# Mutating a minibinder against a Dreissena polymorpha death domain-containing protein

The target is a death domain-containing protein from Dreissena polymorpha.

Target sequence: MSINTIPTDKEIANISACISEGWELLPVYLNINEQMDVDGSRVYKIFHILRSWKRQKNETMKLLLKSLVEAENTIVVDWELVRKILGYGKEVLLL

Starting binder sequence: MSEEEEEVNEIVKRILKEDREIRRLAKLVLRNGDEEAYEKLRDALRKKAEKFIKKNPDMSPGIAEKLKELVEKVLEALERALGRS

The predicted pose of the binder on its target:
């Protein structure tokens, strides 16, 4: 899977499962105007935010991961799970 | 999102990254649902934003107003974190 392509909805859904405490601040780190309070699980709410980001920004997986790294002081991200899903982790942001 | 809104987001992200007390309090709220930390954070974040505006008197009134608005949206998001359990 390429870090330099726009993530698919399936990739967005998988990454949503890697994000936990602090997810309410995702719109700030993603630079989107999305504060919708949809009903559902935490993962479903995160999926809605990330899908909104994809729709609004049309940016690559690389830029999504950069935003998550920038946020890691406030948003908990399971980078081990990210690596399992994508086949690479945040180390590739150095390339 | 407008350039002004992005600039304001960057200001808030910098505060959350660089202000140790605000960062500490935000973690307590987001990870532990700490209500006392939320009250302290609300005061600290509002004061930090006001101080930033005062230190930048050439800032457009539009950006200053958007900064205050974003601070309130961030506090609302943090308050939602208190309510989840």
């Amino acid at each position: 899977m390429s870090i330099n392509t726009i993530p698919t909805d399936k990739e967005i859904a998988n990454i949503s499962a890697c994000i936990s405490e602090g997810w309410e601040l995702l719109p700030v780190y993603l630079n989107i105007n999305e504060q919708m309070d949809v009903d559902g699980s935490r993962v479903y709410k995160i999926f809605h935010i990330l899908r909104s980001w994809k729709r609004q920004k049309n940016e690559t997986m690389k830029l999504l991961l950069k935003s998550l790294v920038e946020a890691e002081n406030t948003i908990v991200v399971d980078w081990e799970l990210v690596r399992k899903i994508l086949g690479y982790g945040k180390e590739v942001l150095l390339l | 999102m407008s350039e002004e809104e992005e600039e304001v987001n960057e200001i808030v992200k910098r505060i959350l990254k660089e202000d140790r007390e605000i960062r500490r309090l935000a973690k307590l709220v987001l990870r532990n649902g700490d209500e006392e930390a939320y009250e302290k954070l609300r005061d600290a974040l509002r004061k930090k934003a006001e101080k930033f505006i005062k230190k930048n008197p050439d800032m457009s009134p539009g950006i200053a107003e958007k900064l205050k608005e974003l601070v309130e949206k961030v506090l609302e998001a943090l308050e939602r974190a208190l309510g989840r359990s």

Nothing here is measured: every structure and every effect on binding is a computed prediction.

## Trial 1: Asn9 to Ala, Leu16 to Phe

The binder is changed by Asn9 to Ala and Leu16 to Phe. What follows for predicted binding is severe impairment. In the starting design, Asn9 on helix 1 rests against target Val28 and hydrogen bonds to target Asn31, while Leu16 grazes target Tyr29. Alanine cannot make that side-chain hydrogen bond, a possible cost, but the variant cannot be placed reliably on the target. The starting design remains the current lead.

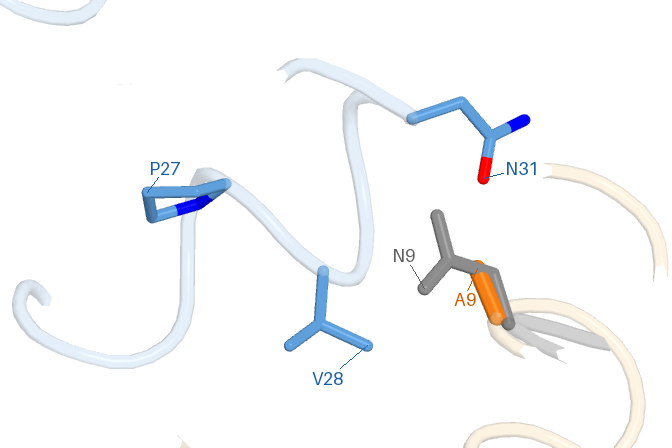
Binder Asn9 to Ala, with the old side chain gray, the new one orange, and target Pro27, Val28 and Asn31 blue. These views use one predicted model apiece and draw its polar contacts as dashes; the discussion ignores those that don't recur across predictions.

## Trial 2: Met1 to Gln, Val74 to Ile

Met1 to Gln and Val74 to Ile, when placed in the current lead, shift predicted binding very unfavorably. Binder Met1 lies against target Asn31 and Ile32, and Val74 on helix 4 skims target Leu25 and Val28. Polar glutamine may suit the isoleucine less well than methionine does, though the variant's placement is too uncertain to show new contacts. Neither mutation is kept.

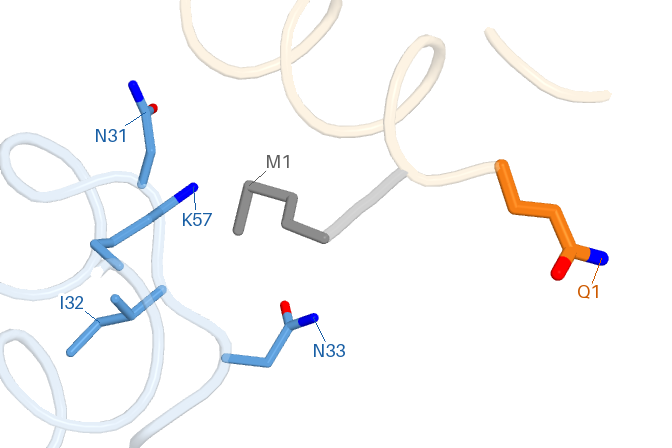
Met1 to Gln near target Asn31, Ile32, Asn33 and Lys57, with the variant overlaid on the earlier pose.

## Trial 3: Ala26 to Ile, Ser85 to His

In this model, Ala26 to Ile and Ser85 to His appear to leave the binder better at binding the target. Ala26 on helix 2 has no stable partner, whereas isoleucine reaches target Leu25. Binder position 85 makes no lasting contact either way.

Elsewhere, binder Leu16 settles on target Tyr29, binder Val74 meets target Leu25, and binder Arg31 forms a salt bridge with target Glu21. Binder Leu30 and Ala77 draw back from target Gly22 and Glu24. Better hydrophobic cover of Leu25 is a plausible cause, although neither mutation is tested alone. This variant becomes the current lead.

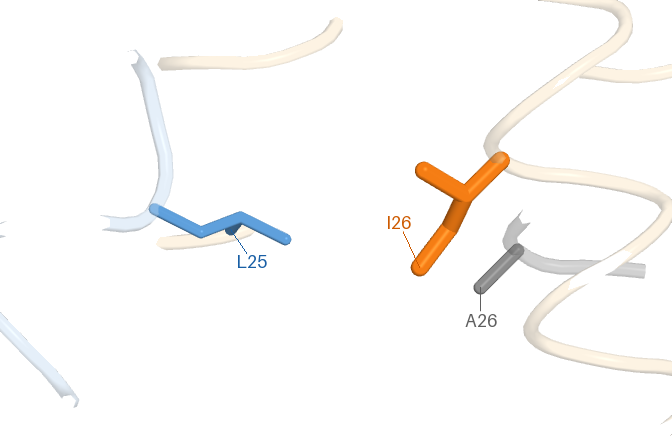
Ala26 to Ile beside target Leu25.

## Trial 4: Met1 to Ser, Lys73 to Tyr

Met1 to Ser and Lys73 to Tyr are predicted to leave the binder holding the target far less tightly. Serine gives up methionine's contacts with target Asn31 and Ile32. Tyrosine, replacing an unengaged lysine, lies against target Pro27 and hydrogen bonds to the backbone of target Glu34. The salt bridges from binder Glu6 to target Lys57 and binder Arg84 to target Asp37 disappear, and the losses may outweigh the new packing. The pair is dropped.

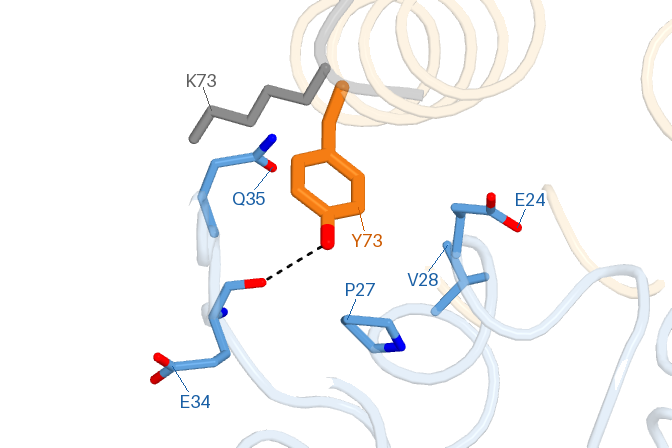
Lys73 to Tyr among target Glu24, Pro27, Val28, Glu34 and Gln35.

## Trial 5: Arg23 to Ala, Arg80 to Gln

The binder is changed by Arg23 to Ala and Arg80 to Gln, and the computed result is impaired binding. Alanine loses the long arginine's contact with target Asn73. Binder position 80 trades faint contacts with target Gln35 and Asp37 for one with Met36. The binder also loses Ile26's packing against target Leu25 and its salt bridges to target Glu21 and Asp37, so the cost may be partly indirect. The current lead stands.

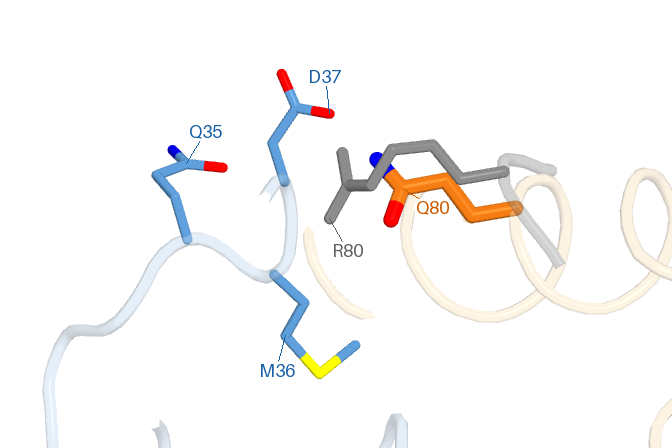
Arg80 to Gln near target Gln35, Met36 and Asp37.

## Trial 6: Arg31 to Tyr, Ala81 to Arg

Placed in the current lead, Arg31 to Tyr and Ala81 to Arg shift modelled binding sharply for the worse. Tyrosine lies along target Glu21 and Val76 but cannot replace the salt bridge to Glu21. Binder Ala81 fits against target Glu24, which the new arginine only brushes. Nearby, binder Arg84 loses target Trp23 and Glu24, suggesting that bulk at 81 disturbs its neighbor. Both mutations are discarded.

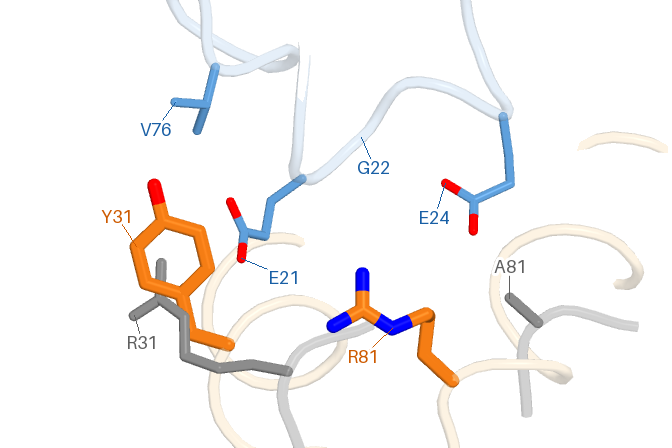
Arg31 to Tyr and Ala81 to Arg with target Glu21, Gly22, Glu24 and Val76.

## Trial 7: Glu10 to Asp, Leu16 to Met

In this model, Glu10 to Asp and Leu16 to Met appear to make binding worse. The shorter aspartate withdraws from the like charge of target Glu70, and methionine keeps leucine's contact with target Tyr29. Neither local change explains the decline. It may arise on helix 2, where binder Arg23 and Ile26 lose target Asn73 and Leu25, and binder Arg31 loses its salt bridge. The current lead is unchanged.

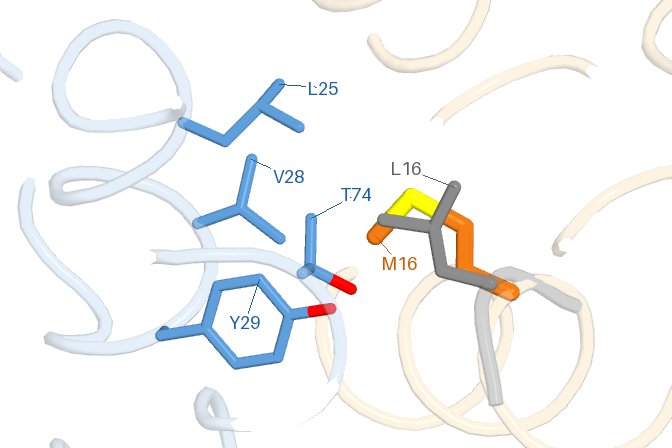
Leu16 to Met with target Leu25, Val28, Tyr29 and Thr74.

## Trial 8: Leu16 to Ala, Arg31 to Glu

Leu16 to Ala and Arg31 to Glu are expected to leave the binder attached much less tightly. Alanine scarcely reaches target Tyr29, whose ring leucine covers. Glutamate forfeits the salt bridge to target Glu21 and only grazes target Val76. Lost hydrophobic contact and a charge reversal near an acidic residue could both contribute. Neither is retained.

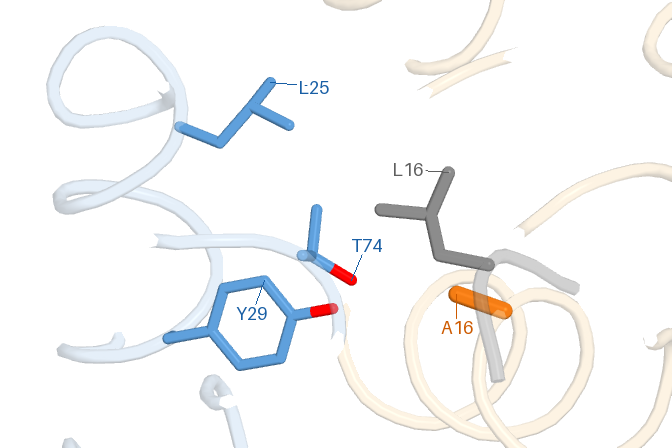
Leu16 to Ala with target Leu25, Tyr29 and Thr74.

## Trial 9: Glu10 to Arg, Arg80 to Gln

The binder receives Glu10 to Arg and Arg80 to Gln. What follows is a large loss of predicted binding. Arginine could in principle turn repulsion from target Glu70 into attraction, yet it finds no lasting partner. Glutamine loses the faint contacts with target Gln35 and Asp37. These small differences do not explain so large a drop, and the pair is set aside.

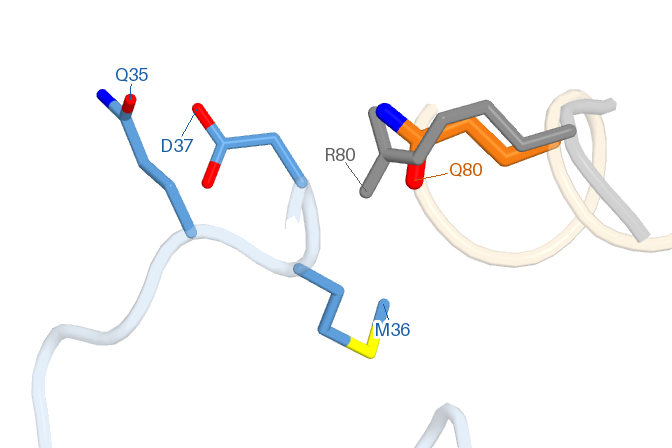
Arg80 to Gln alongside target Gln35, Met36 and Asp37.

## Trial 10: Glu5 to Asp, Glu10 to Leu

Glu5 to Asp and Glu10 to Leu, introduced into the current lead, shift computed binding very unfavorably. Either acid at binder position 5 just skims target Asn33. Leucine removes the like charge near target Glu70 but gains no contact. Binder Ile26 leaves target Leu25 and binder Arg84 loses its bridge to target Asp37, which may account for part of the decline. The current lead stays.

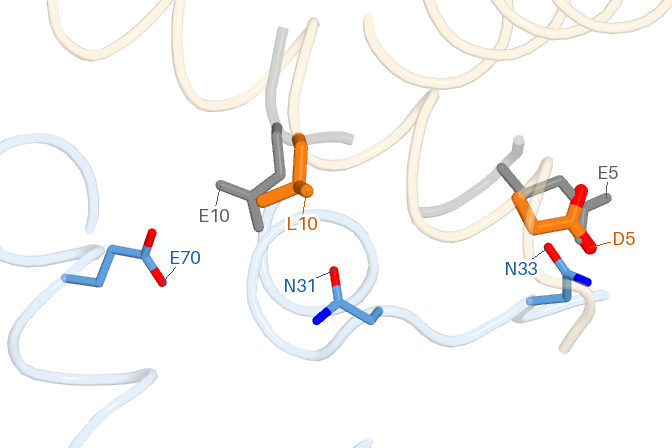
Glu10 to Leu and Glu5 to Asp with target Asn31, Asn33 and Glu70.

## Trial 11: Met1 to Ser, Leu16 to Phe

In this model, Met1 to Ser and Leu16 to Phe appear to leave the binder far worse at binding. Phenylalanine sits against target Tyr29 as leucine does, while serine again loses target Asn31 and Ile32. Gains elsewhere, including a hydrogen bond from binder Lys73 to target Asn33, do not compensate. The missing methionine is the likelier cause, given trials 2 and 4. This variant is not kept.

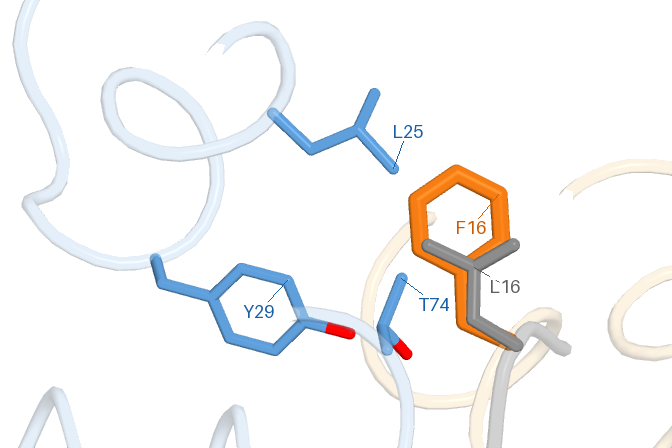
Leu16 to Phe near target Leu25, Tyr29 and Thr74.

## Trial 12: Lys13 to Leu, Leu30 to Thr

By prediction, Lys13 to Leu and Leu30 to Thr leave the binder holding the target about as tightly. Leucine preserves lysine's packing against target Val28 and Tyr29 but loses its salt bridge to target Glu70. At binder position 30, contact moves from target Glu21 to Gly22. Either the bridge is dispensable or gains, such as binder Arg23 reaching target Thr74, offset it. The current lead is retained.

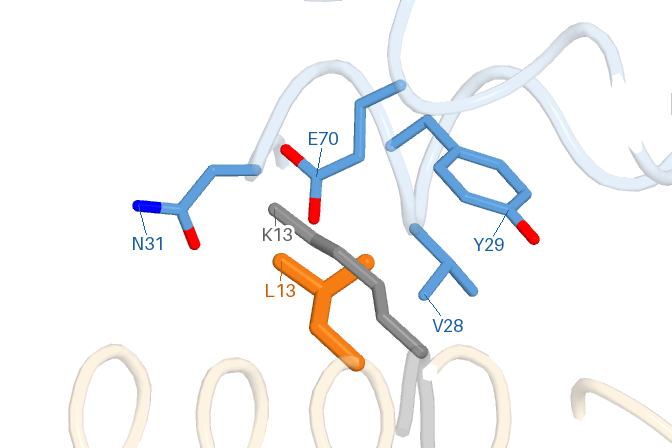
Lys13 to Leu with target Val28, Tyr29, Asn31 and Glu70.

## Trial 13: Lys13 to Ile, Lys73 to Phe

The binder is changed by Lys13 to Ile and Lys73 to Phe, and weaker predicted binding follows. Isoleucine touches target Val28, Tyr29 and Glu70 but cannot form lysine's salt bridge. Phenylalanine adds packing against target Pro27 and Val28. Binder Ile26 loses target Leu25, and the bridges to target Glu21 and Asp37 break, so the added hydrophobic surface seems a poor trade. Both mutations are dropped.

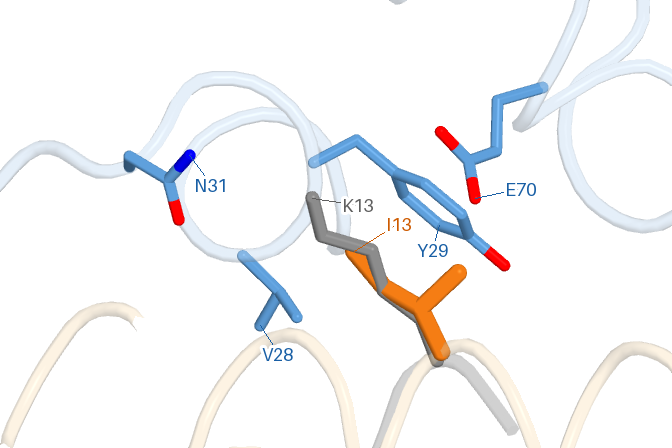
Lys13 to Ile with target Val28, Tyr29, Asn31 and Glu70.

## Trial 14: Arg23 to Met, Arg80 to Glu

Arg23 to Met and Arg80 to Glu, when placed in the current lead, shift predicted binding unfavorably. Methionine only brushes target Asn73 and Thr74, where arginine rests on Asn73. Glutamate leaves target Gln35 and Asp37 for a marginal contact with target Lys45. As in trial 5, the bridges to target Glu21 and Asp37 go, so these arginines may help seat the binder on an acidic surface. Neither mutation is carried forward.

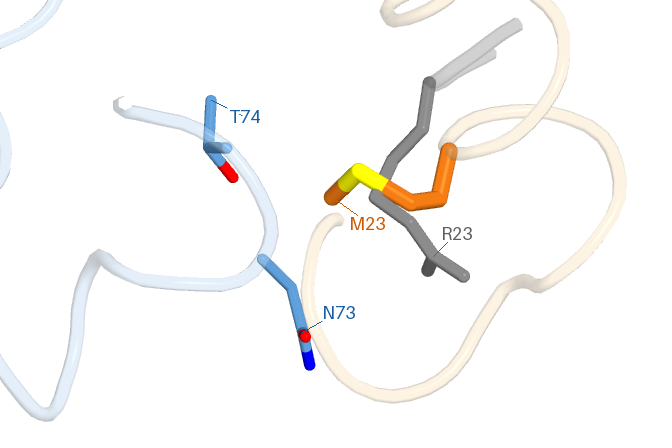
Arg23 to Met beside target Asn73 and Thr74.

## Trial 15: Met1 to Asp, Glu10 to Leu

In this model, Met1 to Asp and Glu10 to Leu appear to weaken binding. Neither new side chain engages the target. Packing against target Asn31 and Ile32 disappears, as does the bridge from binder Glu6 to target Lys57. Any relief of repulsion near target Glu70 seems too small to compensate. The current lead holds.

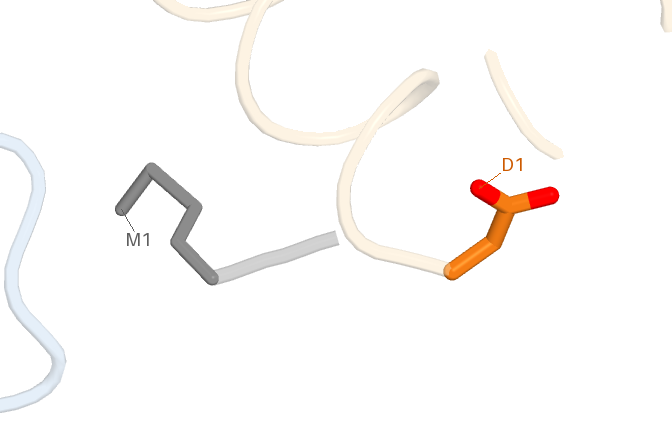
Met1 to Asp, with the old binder overlaid on the new pose and no target residue near enough to draw.

## Trial 16: Asn32 to Gly, Ala77 to Leu

Asn32 to Gly and Ala77 to Leu are predicted to leave the binder bound less tightly. Binder position 32 stays clear of the target, and leucine at 77 merely grazes target Glu24, as alanine does. Binder Ile26 and Val74 lose target Leu25 while binder Leu78 gains it. Glycine may loosen helix 2, or the larger leucine may nudge helix 4. The pair is rejected.

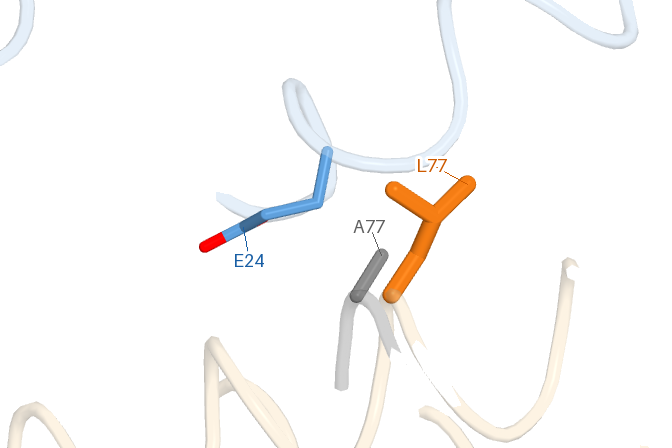
Ala77 to Leu beside target Glu24.

## Trial 17: Val12 to Ile, Leu30 to Met

The binder takes Val12 to Ile and Leu30 to Met. What follows for modelled binding is impairment. Isoleucine firms up valine's glancing contact with target Val28, and methionine lies on target Gly22 where leucine meets target Glu21. Binder Arg31 loses its salt bridge, but that also happens in trial 12 at no net cost, so the contacts offer no clear explanation. Neither is kept.

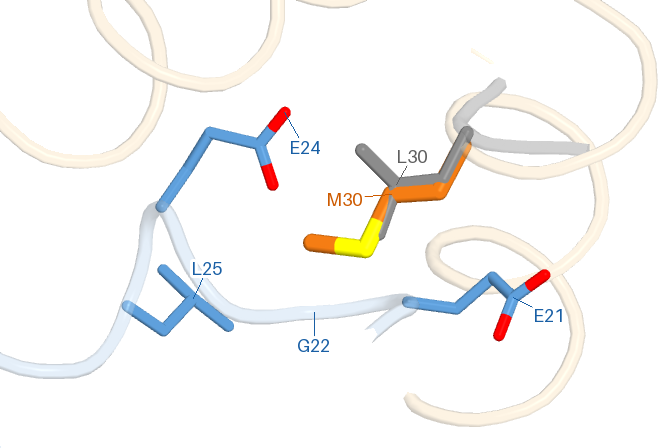
Leu30 to Met with target Glu21, Gly22, Glu24 and Leu25.

## Trial 18: Leu16 to Phe, Leu30 to Thr

Leu16 to Phe and Leu30 to Thr, when placed in the current lead, shift predicted binding favorably. Phenylalanine keeps target Tyr29 and extends to target Thr74, while threonine keeps target Glu21 and adds Gly22. Binder Arg23 and Ile26 also reach Thr74, although binder Arg31 loses its bridge and binder Val74 leaves target Leu25.

The larger ring may fill the space between Tyr29 and Thr74, and a small polar residue may suit the acidic loop. Both mutations appear earlier with other partners and no gain, so neither earns sole credit. This variant becomes the current lead.

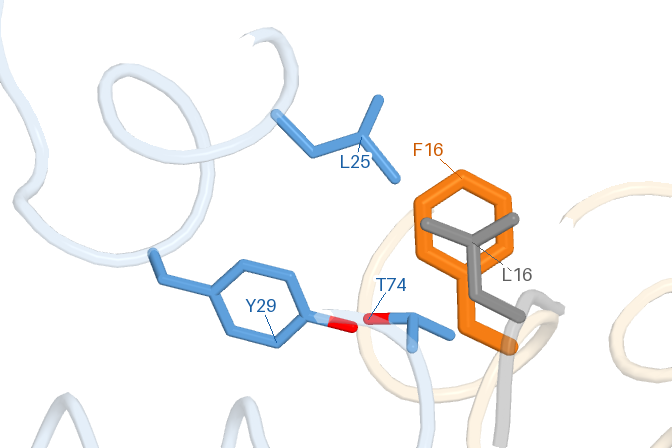
Leu16 to Phe among target Leu25, Tyr29 and Thr74.

## The resulting design

The best design comes from trial 18. It carries Leu16 to Phe, Ala26 to Ile, Leu30 to Thr and Ser85 to His, has a confidently modelled interface, and is predicted to bind far better than the start.

Final binder sequence: MSEEEEEVNEIVKRIFKEDREIRRLIKLVTRNGDEEAYEKLRDALRKKAEKFIKKNPDMSPGIAEKLKELVEKVLEALERALGRH

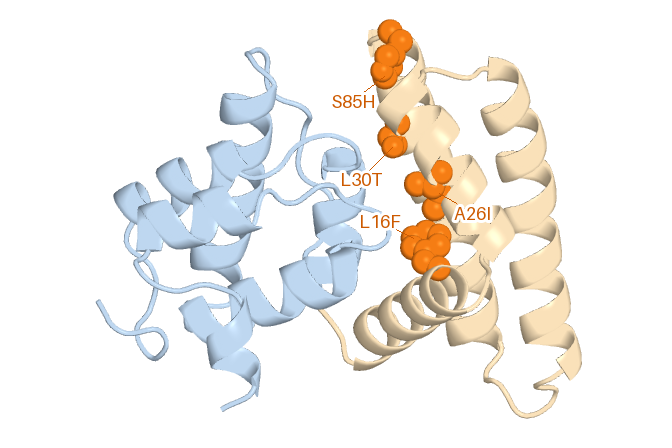
The whole final complex, with the target pale blue, the binder pale orange, and side chains that differ from the start as orange spheres.

## What this target wants from a binder

The predictions favor hydrophobic cover of target Leu25, Val28, Tyr29 and Thr74. The binder supplies it with aromatic Phe16, aliphatic Ile26 and Leu78, and the carbon chain of Lys13. Around this patch they favor binder Met1 against the target's Asn31 to Asn33 loop, binder Asn9 hydrogen bonding to target Asn31, a long Arg23 against target Asn73, and a compact Thr30 beside target Glu21 and Gly22.

Complementary charges complete the modelled interface: binder Glu6 pairs with target Lys57, binder Lys13 with target Glu70, binder Arg80 with target Glu34, and binder Arg84 with target Glu24 and Asp37. The bridge from binder Arg31 to target Glu21 appears expendable, though the arginine still rests there.

Because mutations come in pairs, the cautions are inferences. Every variant replacing binder Met1, Glu10, Arg23, Arg31 or Arg80 has weaker predicted binding, even though Glu10 sits near a like charge. The predictions also disfavor variants with aromatic residues at binder position 73 or bulk in place of Ala77 or Ala81, where added size comes with lost contacts elsewhere.